# Designing a minibinder for ubiquitin-fold modifier-conjugating enzyme 1

The target was ubiquitin-fold modifier-conjugating enzyme 1.

Target sequence: MSSEGAVDHLPSMKYLAGPRDKVDWENRLTEEFLALINICESNKNEGKDWFTIEPTADGLKWSGKCWFYHEMKKYEFDYEFELPVSYPLTPPEILIPSLDGKTAKMYRGGAICMTDHFYPLWKKHVPKFGIIHALVLGLAPWLAAEVPDLVGKNLI

Starting binder sequence: NLSEKTREELKELNDELFESIEELGEFYREFSDSGSGGDSEEAQERADNIQDKILDIMERMMELRNQ

Predicted complex (target, then binder):
Amino acid sequence: MSSEGAVDHLPSMKYLAGPRDKVDWENRLTEEFLALINICESNKNEGKDWFTIEPTADGLKWSGKCWFYHEMKKYEFDYEFELPVSYPLTPPEILIPSLDGKTAKMYRGGAICMTDHFYPLWKKHVPKFGIIHALVLGLAPWLAAEVPDLVGKNLI
Amino acid sequence: NLSEKTREELKELNDELFESIEELGEFYREFSDSGSGGDSEEAQERADNIQDKILDIMERMMELRNQ
Repeated sequence: MSSEGAVDHLPSMKYLAGPRDKVDWENRLTEEFLALINICESNKNEGKDWFTIEPTADGLKWSGKCWFYHEMKKYEFDYEFELPVSYPLTPPEILIPSLDGKTAKMYRGGAICMTDHFYPLWKKHVPKFGIIHALVLGLAPWLAAEVPDLVGKNLI
Repeated sequence: NLSEKTREELKELNDELFESIEELGEFYREFSDSGSGGDSEEAQERADNIQDKILDIMERMMELRNQ
């Protein structure tokens, strides 16, 4: 789908469509990619790349690398998530397996805990929120909260 | 291809975005699920305000890249 005359429609997701909604899912995925590309391009141009992301062909499994700078040092993690069956009604659960067991703000298996303030925000904005919002409003603040603490405890 | 003025505005927005993300992270660290100040209506409003600021920045960045 081209972005022809659709600037006002790109800032938020419009399709309430999950992975099993065939054509509407393809439209939803296009929205997701456009939002991700816009943010990734801005970050790359400023030398502030903090994540990469790549989906499987069906858009169900996503993975990448994320970074956080703390005290002039760059910390790198692999992260991944699968879209839940009820996506986008339910946000993705993001895993950082390398940090499993190192912080109380993480469930067993490496799933970061961001449900306190993030989940109500997500529910309020369905279907407007997408993967980019989970990254920017979920993952990024989690890294900002947890990386300094982990470094201070010499766990990373 | 973006103009130099647009690139400068995107740089400022990107800087503000990361500052706001760090502000939200600090808020989360200060106000855990069981903290007395973290569950107050005032604390929730503060979190909402930072989140709304982030959303506004994201929307503006996307608008600039697609004009």

Every structure and binding effect described here was predicted by computation, not measured.

## 1. Positions 21 and 29

The binder received lysine in place of Ile21 and glutamine in place of Arg29, both in its first helix. Ile21 had rested on the target's Ala140 and Pro141, while Arg29 had hydrogen-bonded to the backbone of target Ala145.

The variant ranked far worse, and the starting sequence remained the working design. No reliable complex emerged. A charge against nonpolar residues could have been costly, as could the shorter reach of glutamine.

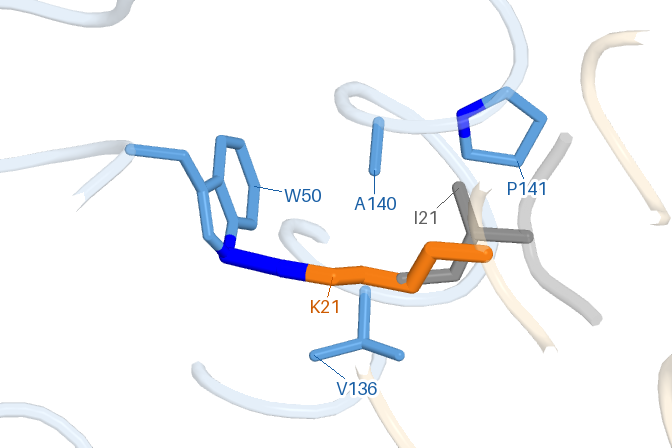
Lysine in place of Ile21 near target Ala140 and Pro141, with the old side chain gray, the new one orange and target residues blue. The close-ups each come from a single predicted structure, whose polar contacts are dashed; a bond that most other predictions lack is treated as absent in the text.

## 2. Positions 58 and 59

The second helix took glycine in place of Met58 and arginine in place of Glu59. Met58 had packed against the target's Ile132, His133 and Val136; Glu59 had only grazed target Pro11.

The pair was computed to be strongly unfavorable, with no dependable placement on the target. Glycine removes the side chain and tends to destabilize helices, making it the likelier cause, although arginine may have contributed.

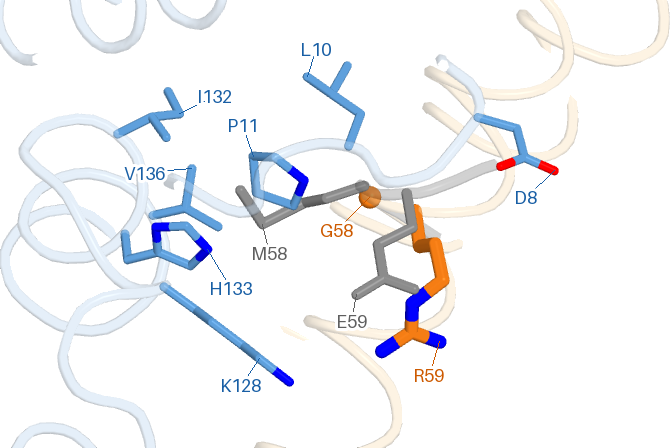
Glycine in place of Met58 and arginine in place of Glu59, with target Pro11, Ile132, His133 and Val136.

## 3. Positions 7, 10 and 58

This variant had methionine in place of both Arg7 and Leu10, and arginine in place of Met58. The first two had just reached the target's Glu46 and Ser42, respectively, whereas Met58 had lain on the target patch around Val136.

These replacements were expected to hurt badly, and the binder's position became uncertain. Arginine at 58 probably brought charge to a largely nonpolar surface, but its effect was not isolated.

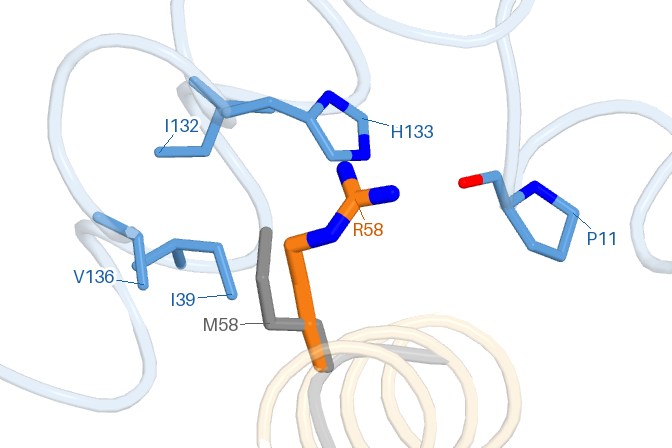
Arginine in place of Met58, overlaid on the working design's pose, near target Ile132, His133 and Val136.

## 4. Positions 11 and 28

Asparagine was put in place of Lys11, and valine in place of Tyr28. Lys11 had touched the target's Glu46, and Tyr28 its His117 and Pro141.

The variant ranked worse and was set aside. Asn11 hydrogen-bonded to target Glu46, but Val28 met target Thr115 instead of tyrosine's partners, and binder Phe27 lost target His117. Valine may have been too small, and removing the positive charge near the glutamate may have added to the cost.

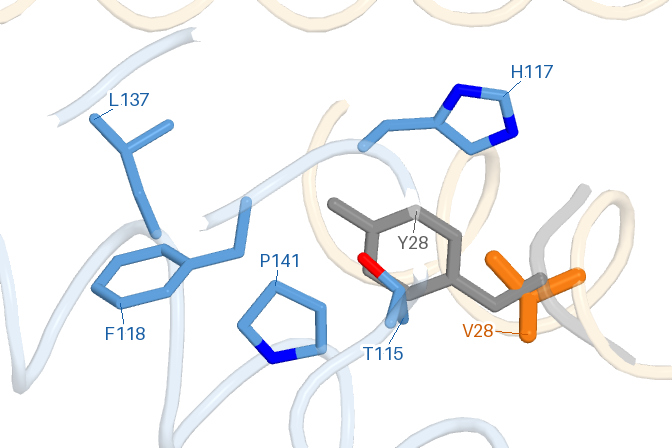
Valine in place of Tyr28, with target Thr115, His117 and Pro141.

## 5. Positions 18, 25 and 62

The replacements were tryptophan in place of both Phe18 and Met62, and aspartate in place of Gly25. On the target, Phe18 had contacted Lys48 and Trp50, Gly25 had brushed Pro141, Ala144 and Ala145, and Met62 had contacted Leu10, Pro11 and Asn38.

The computed effect was severely unfavorable, leaving no trustworthy complex. Either large ring could have crowded the interface, or aspartate could have forced charge into a tight, nonpolar space.

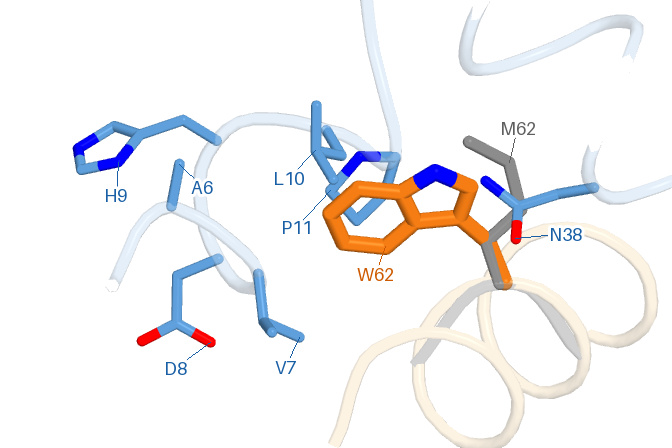
Tryptophan in place of Met62, overlaid on the working design's pose, beside target Leu10, Pro11 and Asn38.

## 6. Position 11

The only replacement was arginine in place of Lys11, which had lain against the target's Glu46.

This variant ranked better and became the working design. Arg11 formed a salt bridge with that glutamate, probably because its long side chain and broad guanidinium group reached the carboxylate more readily. Elsewhere, binder Tyr28 gained a hydrogen bond to the backbone of target Leu137, and binder Met58 reached target Pro11.

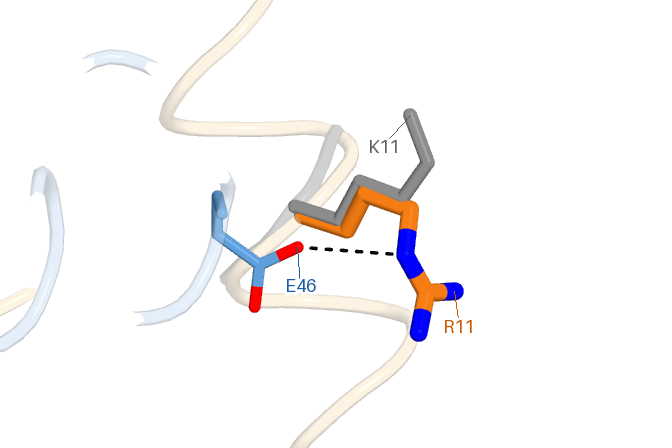
Arginine in place of Lys11, with target Glu46.

## 7. Positions 14 and 47

Next came tryptophan in place of Asn14 and leucine in place of Ala47. Asn14 had hydrogen-bonded to the target's Asn43 and touched its Glu46 and Lys48. Ala47, in the second helix, had touched target His117.

The pair was expected to help, and both replacements joined the working design. Trp14 spread across the target's Ile39, Ser42, Asn43 and Trp50, while Leu47 stayed on His117. Binder Leu17 and Ile21 gained target Trp50, and binder Glu22 gained target Phe68, although binder Asp15 and Phe18 lost target Lys48. Added nonpolar packing may have outweighed the losses, but neither replacement could be credited alone.

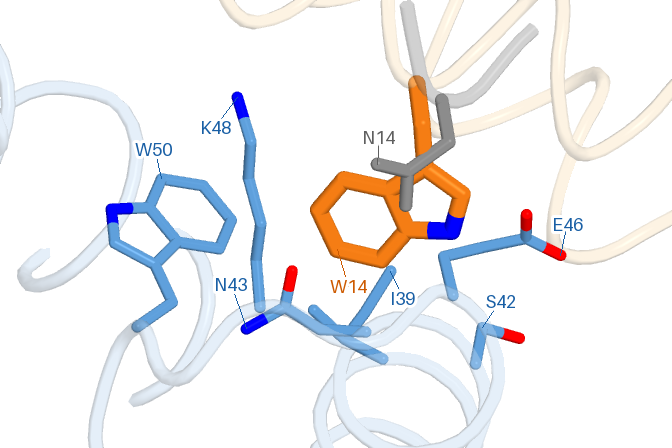
Tryptophan in place of Asn14, with target Ile39, Ser42, Asn43 and Trp50.

## 8. Position 17

This variant carried tyrosine in place of Leu17, a first-helix residue that had packed against the target's Trp50.

The replacement was computed to be unfavorable and was dropped. Tyr17 hydrogen-bonded to the backbone of target Val136, and binder Asp15 and Phe18 regained target Lys48. However, both position 17 and binder Ile21 lost target Trp50. The larger ring may have disturbed that packing more than the polar contacts could repay.

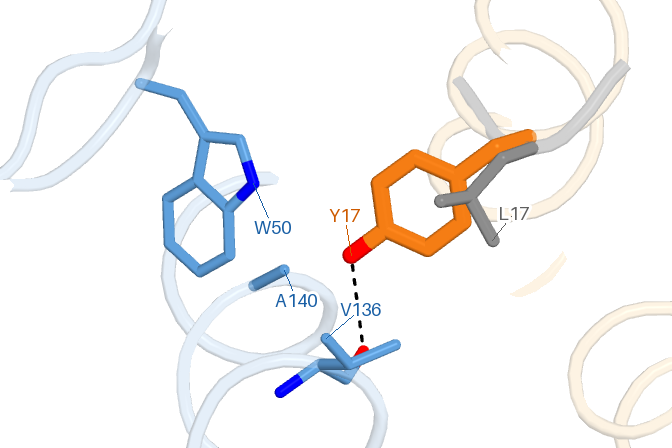
Tyrosine in place of Leu17, with target Trp50, Val136 and Ala140.

## 9. Position 14

Serine was tried in place of Trp14, whose ring had covered the target's Ile39, Ser42, Asn43 and Trp50.

The ranking was essentially unchanged, so tryptophan stayed. Ser14 hydrogen-bonded to target Asn43, binder Asp15 recovered its salt bridge with target Lys48, and binder Phe18 packed on that lysine again. These contacts apparently offset the lost packing, suggesting that the large ring was not essential to the earlier gain.

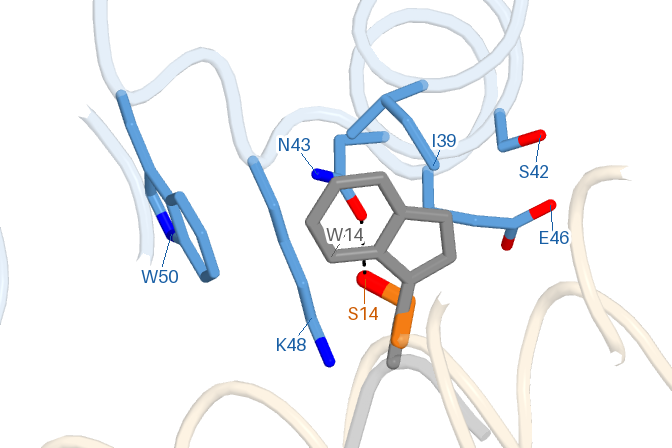
Serine in place of Trp14, with target Asn43, Lys48 and Trp50.

## 10. Positions 28 and 51

The binder took glutamine in place of Tyr28 and arginine in place of Gln51. Tyr28 had contacted the target's His117, Pro141 and Ala145. From the second helix, Gln51 had hydrogen-bonded to the backbone of target His117 and leaned on target Leu121.

The variant ranked much worse and could not be placed with confidence. Glutamine offered less nonpolar surface than tyrosine, and arginine may have overshot the backbone hydrogen bond.

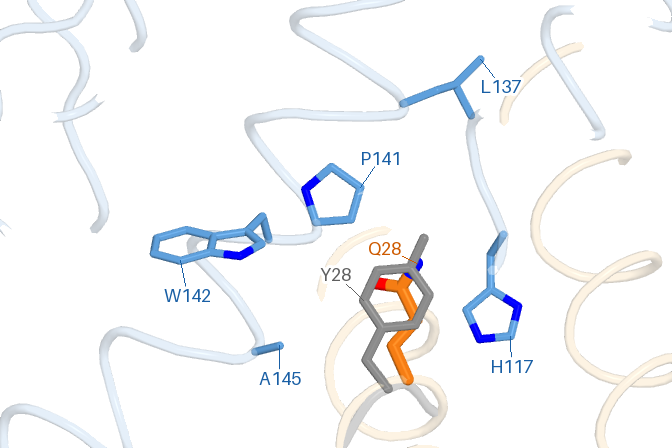
Glutamine in place of Tyr28, overlaid on the working design's pose, near target His117, Pro141 and Ala145.

## 11. Positions 28 and 29

This variant combined histidine in place of Tyr28 with methionine in place of Arg29. Tyr28 had spanned the target's His117, Pro141 and Ala145, and Arg29 had hydrogen-bonded to the backbone of target Ala144.

Together they were expected to hurt greatly, and no convincing binding mode was found. Histidine is smaller and more polar than tyrosine, and methionine's side chain cannot donate a hydrogen bond; either could explain the decline.

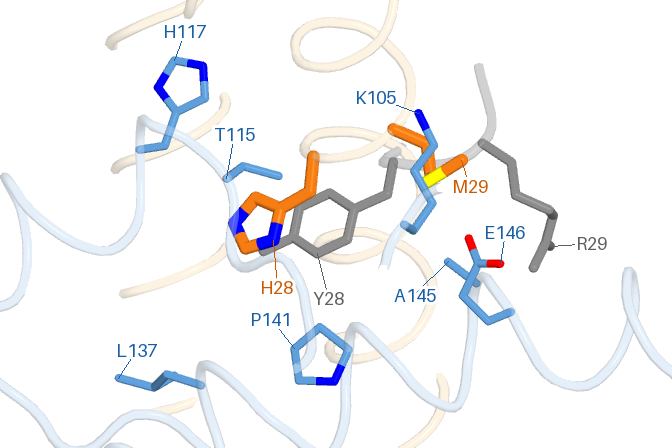
Histidine in place of Tyr28 and methionine in place of Arg29, with target His117, Pro141 and Ala145.

## 12. Positions 28 and 62

Isoleucine was introduced in place of Tyr28, with leucine in place of Met62. On the target, tyrosine had touched His117, Pro141 and Ala145, and methionine had touched Pro11, Ala35 and Asn38.

The pair was computed to be about neutral and was not kept. Ile28 retained tyrosine's packing partners, Leu62 met the target's Leu10, Pro11 and Asn38, and binder Phe31 reached target Asp116. Position 28 thus seemed to need sufficient hydrophobic bulk more than an aromatic ring.

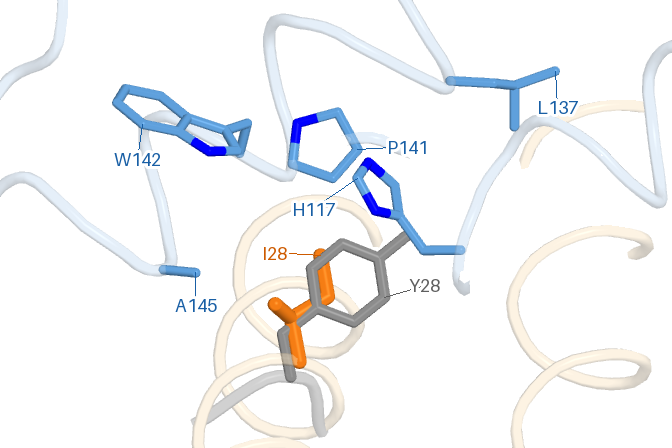
Isoleucine in place of Tyr28, with target His117, Pro141 and Ala145.

## 13. Position 32

The replacement was tyrosine in place of Ser32, late in the first helix, where serine had scarcely reached the target's Lys105.

It was expected neither to help nor to hurt appreciably, and serine stayed. Tyr32 lay against target Asp116 and His117, but these contacts, perhaps too exposed to solvent, brought no clear benefit.

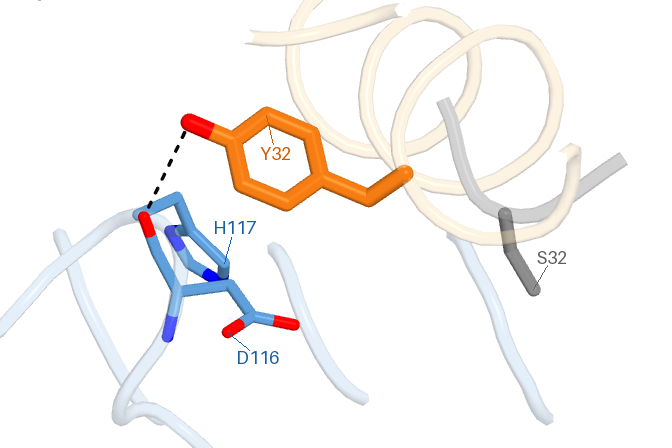
Tyrosine in place of Ser32, with the old binder overlaid on the new pose, beside target Asp116 and His117.

## 14. Positions 24 and 58

This variant had valine in place of Leu24 and lysine in place of Met58. Leu24 had rested on the target's Pro141, and Met58 on its Ile132, His133 and Val136.

The ranking fell sharply, and no reliable complex was predicted. Lysine, like arginine earlier, probably suited the patch under position 58 poorly. Valine, shorter and less favorable in helices than leucine, may also have contributed.

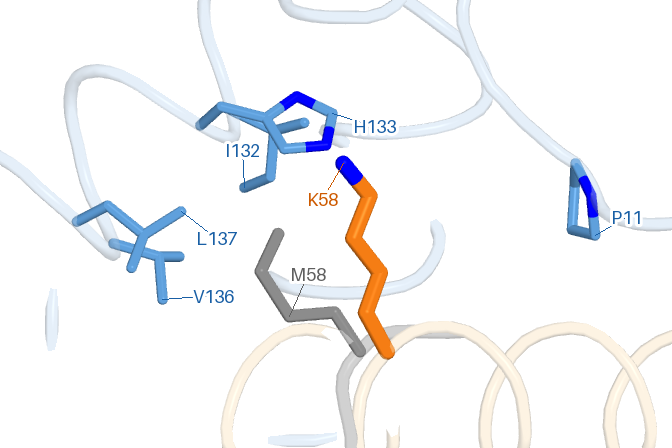
Lysine in place of Met58, overlaid on the working design's pose, near target Ile132, His133 and Val136.

## 15. Positions 21 and 29

The first helix received alanine in place of Ile21 and glutamate in place of Arg29. Ile21 had contacted the target's Trp50, Ala140 and Pro141, while Arg29 had bonded to the backbone of target Ala144.

The combination was computed to be highly unfavorable, with the binder's placement unresolved. Alanine may have left a cavity, and glutamate could not have donated a hydrogen bond to a backbone carbonyl.

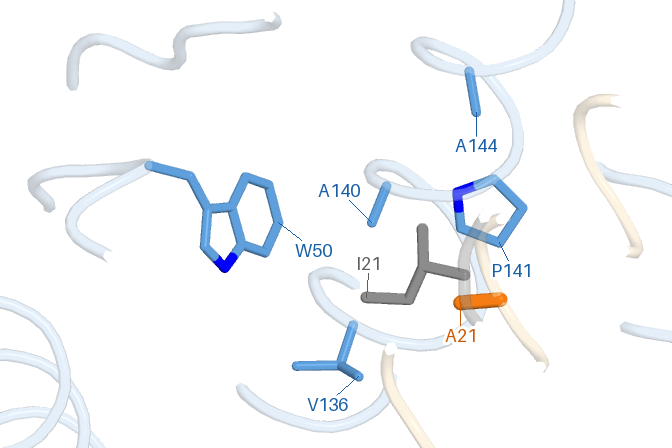
Alanine in place of Ile21, with target Trp50, Ala140 and Pro141.

## 16. Position 31

Tryptophan was tested in place of Phe31, which had touched the target's His117.

The variant ranked about level with the working design, which was retained. Trp31 touched the same histidine and found no new partner, so the extra ring surface probably went unused.

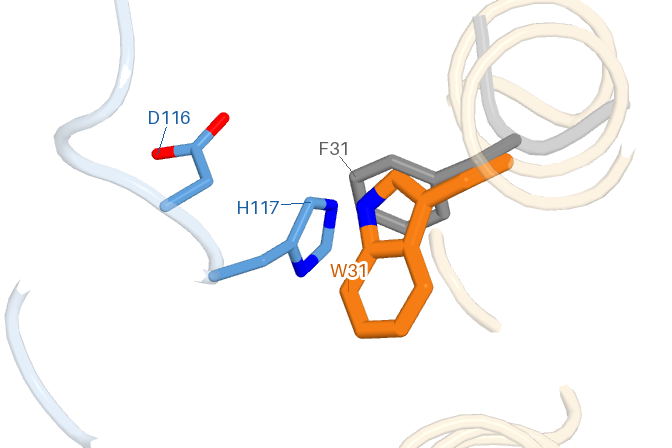
Tryptophan in place of Phe31, with target Asp116 and His117.

## 17. Positions 27, 59 and 62

The binder took tryptophan in place of Phe27, glutamine in place of Glu59 and glutamate in place of Met62. On the target, Phe27 had contacted His117, Glu59 had grazed Leu10 and Pro11, and Met62 had contacted Pro11, Ala35 and Asn38.

The set was computed to be favorable, and all three entered the working design. Trp27 covered target Asp116 and His117. Gln59 packed against target His9 and made a backbone-to-backbone hydrogen bond with target Leu10, which Glu62 also touched. Binder Arg7 engaged target Asn45 and Glu46, although binder Leu17 and Ile21 lost target Trp50, and binder Trp14 lost target Ile39. A closer fit to the target's N-terminal loop may have helped, but the individual contributions were unknown.

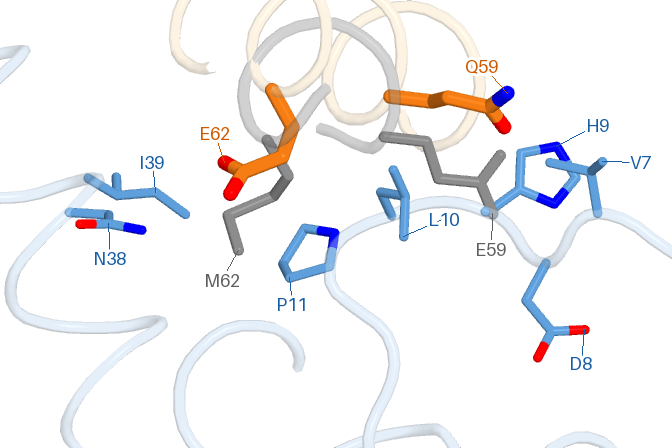
Glutamate in place of Met62 and glutamine in place of Glu59, with target His9, Leu10 and Pro11.

## 18. Positions 7, 29 and 51

This variant had glutamate in place of Arg7, lysine in place of Arg29 and tryptophan in place of Gln51. Arg7 had formed a salt bridge with target Glu46. Arg29 had hydrogen-bonded to the target backbone at Ala144 and Ala145, and Gln51 had done so at His117.

The replacements were expected to hurt severely and yielded no dependable complex. Glu7 may have repelled the target's glutamate, lysine may have failed to bridge both backbone sites, and tryptophan may have been too bulky.

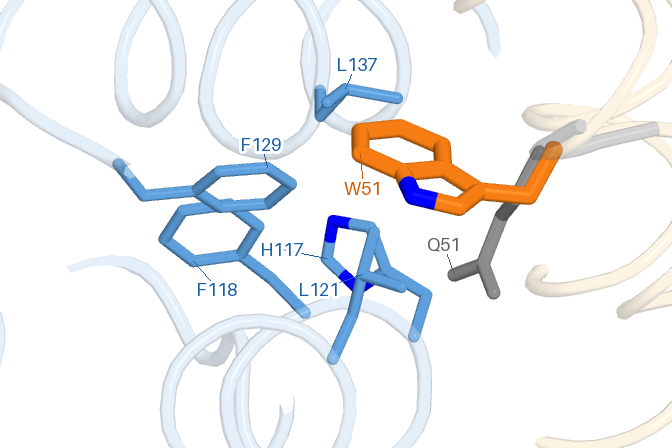
Tryptophan in place of Gln51, overlaid on the working design's pose, near target His117 and Leu121.

## The resulting design

The best design was variant 17, which ranked far better than the start and had a confidently predicted interface. Its new residues were Arg11, Trp14, Trp27, Leu47, Gln59 and Glu62.

Final binder sequence: NLSEKTREELRELWDELFESIEELGEWYREFSDSGSGGDSEEAQERLDNIQDKILDIMQRMEELRNQ

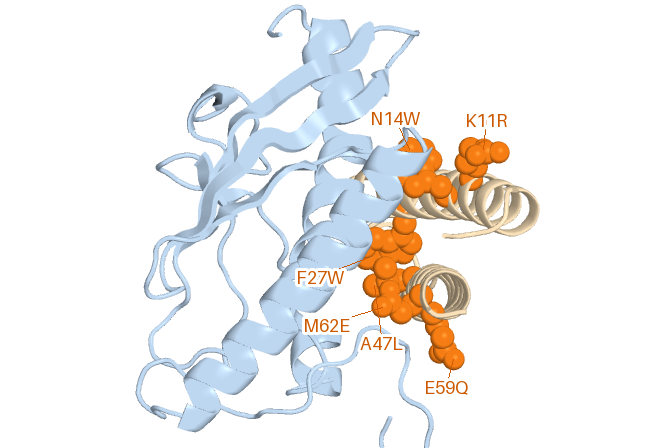
The final complex, with the target pale blue, the binder pale orange and side chains that differ from the start as orange spheres.

## What the predictions favored

The predictions favored a hydrophobic center, with binder Ile21 and Leu24 on target Pro141, binder Ile54 and Leu55 on target Leu137, and binder Met58 on target Val136. Position 28 suited a sizable hydrophobic residue, tyrosine or isoleucine, beside target His117. Variants with charged or very small residues at 21 or 58 all ranked far worse, though each carried other replacements.

Around this center, the predictions favored well-placed polar groups. The clearest case was binder Arg11 pairing with target Glu46, later joined by binder Arg7. Binder Arg29 and Gln51 hydrogen-bonded to the target backbone, and every variant replacing either fared badly, again alongside other changes. Binder Gln59 and Glu62 against the target's N-terminal loop were favored as a set with Trp27.

Bulk alone earned little. Binder position 14 accepted serine or tryptophan, and larger side chains at 31 and 32 made no clear difference. The predictions argued against tyrosine at 17, and against shrinking or charging the hydrophobic center.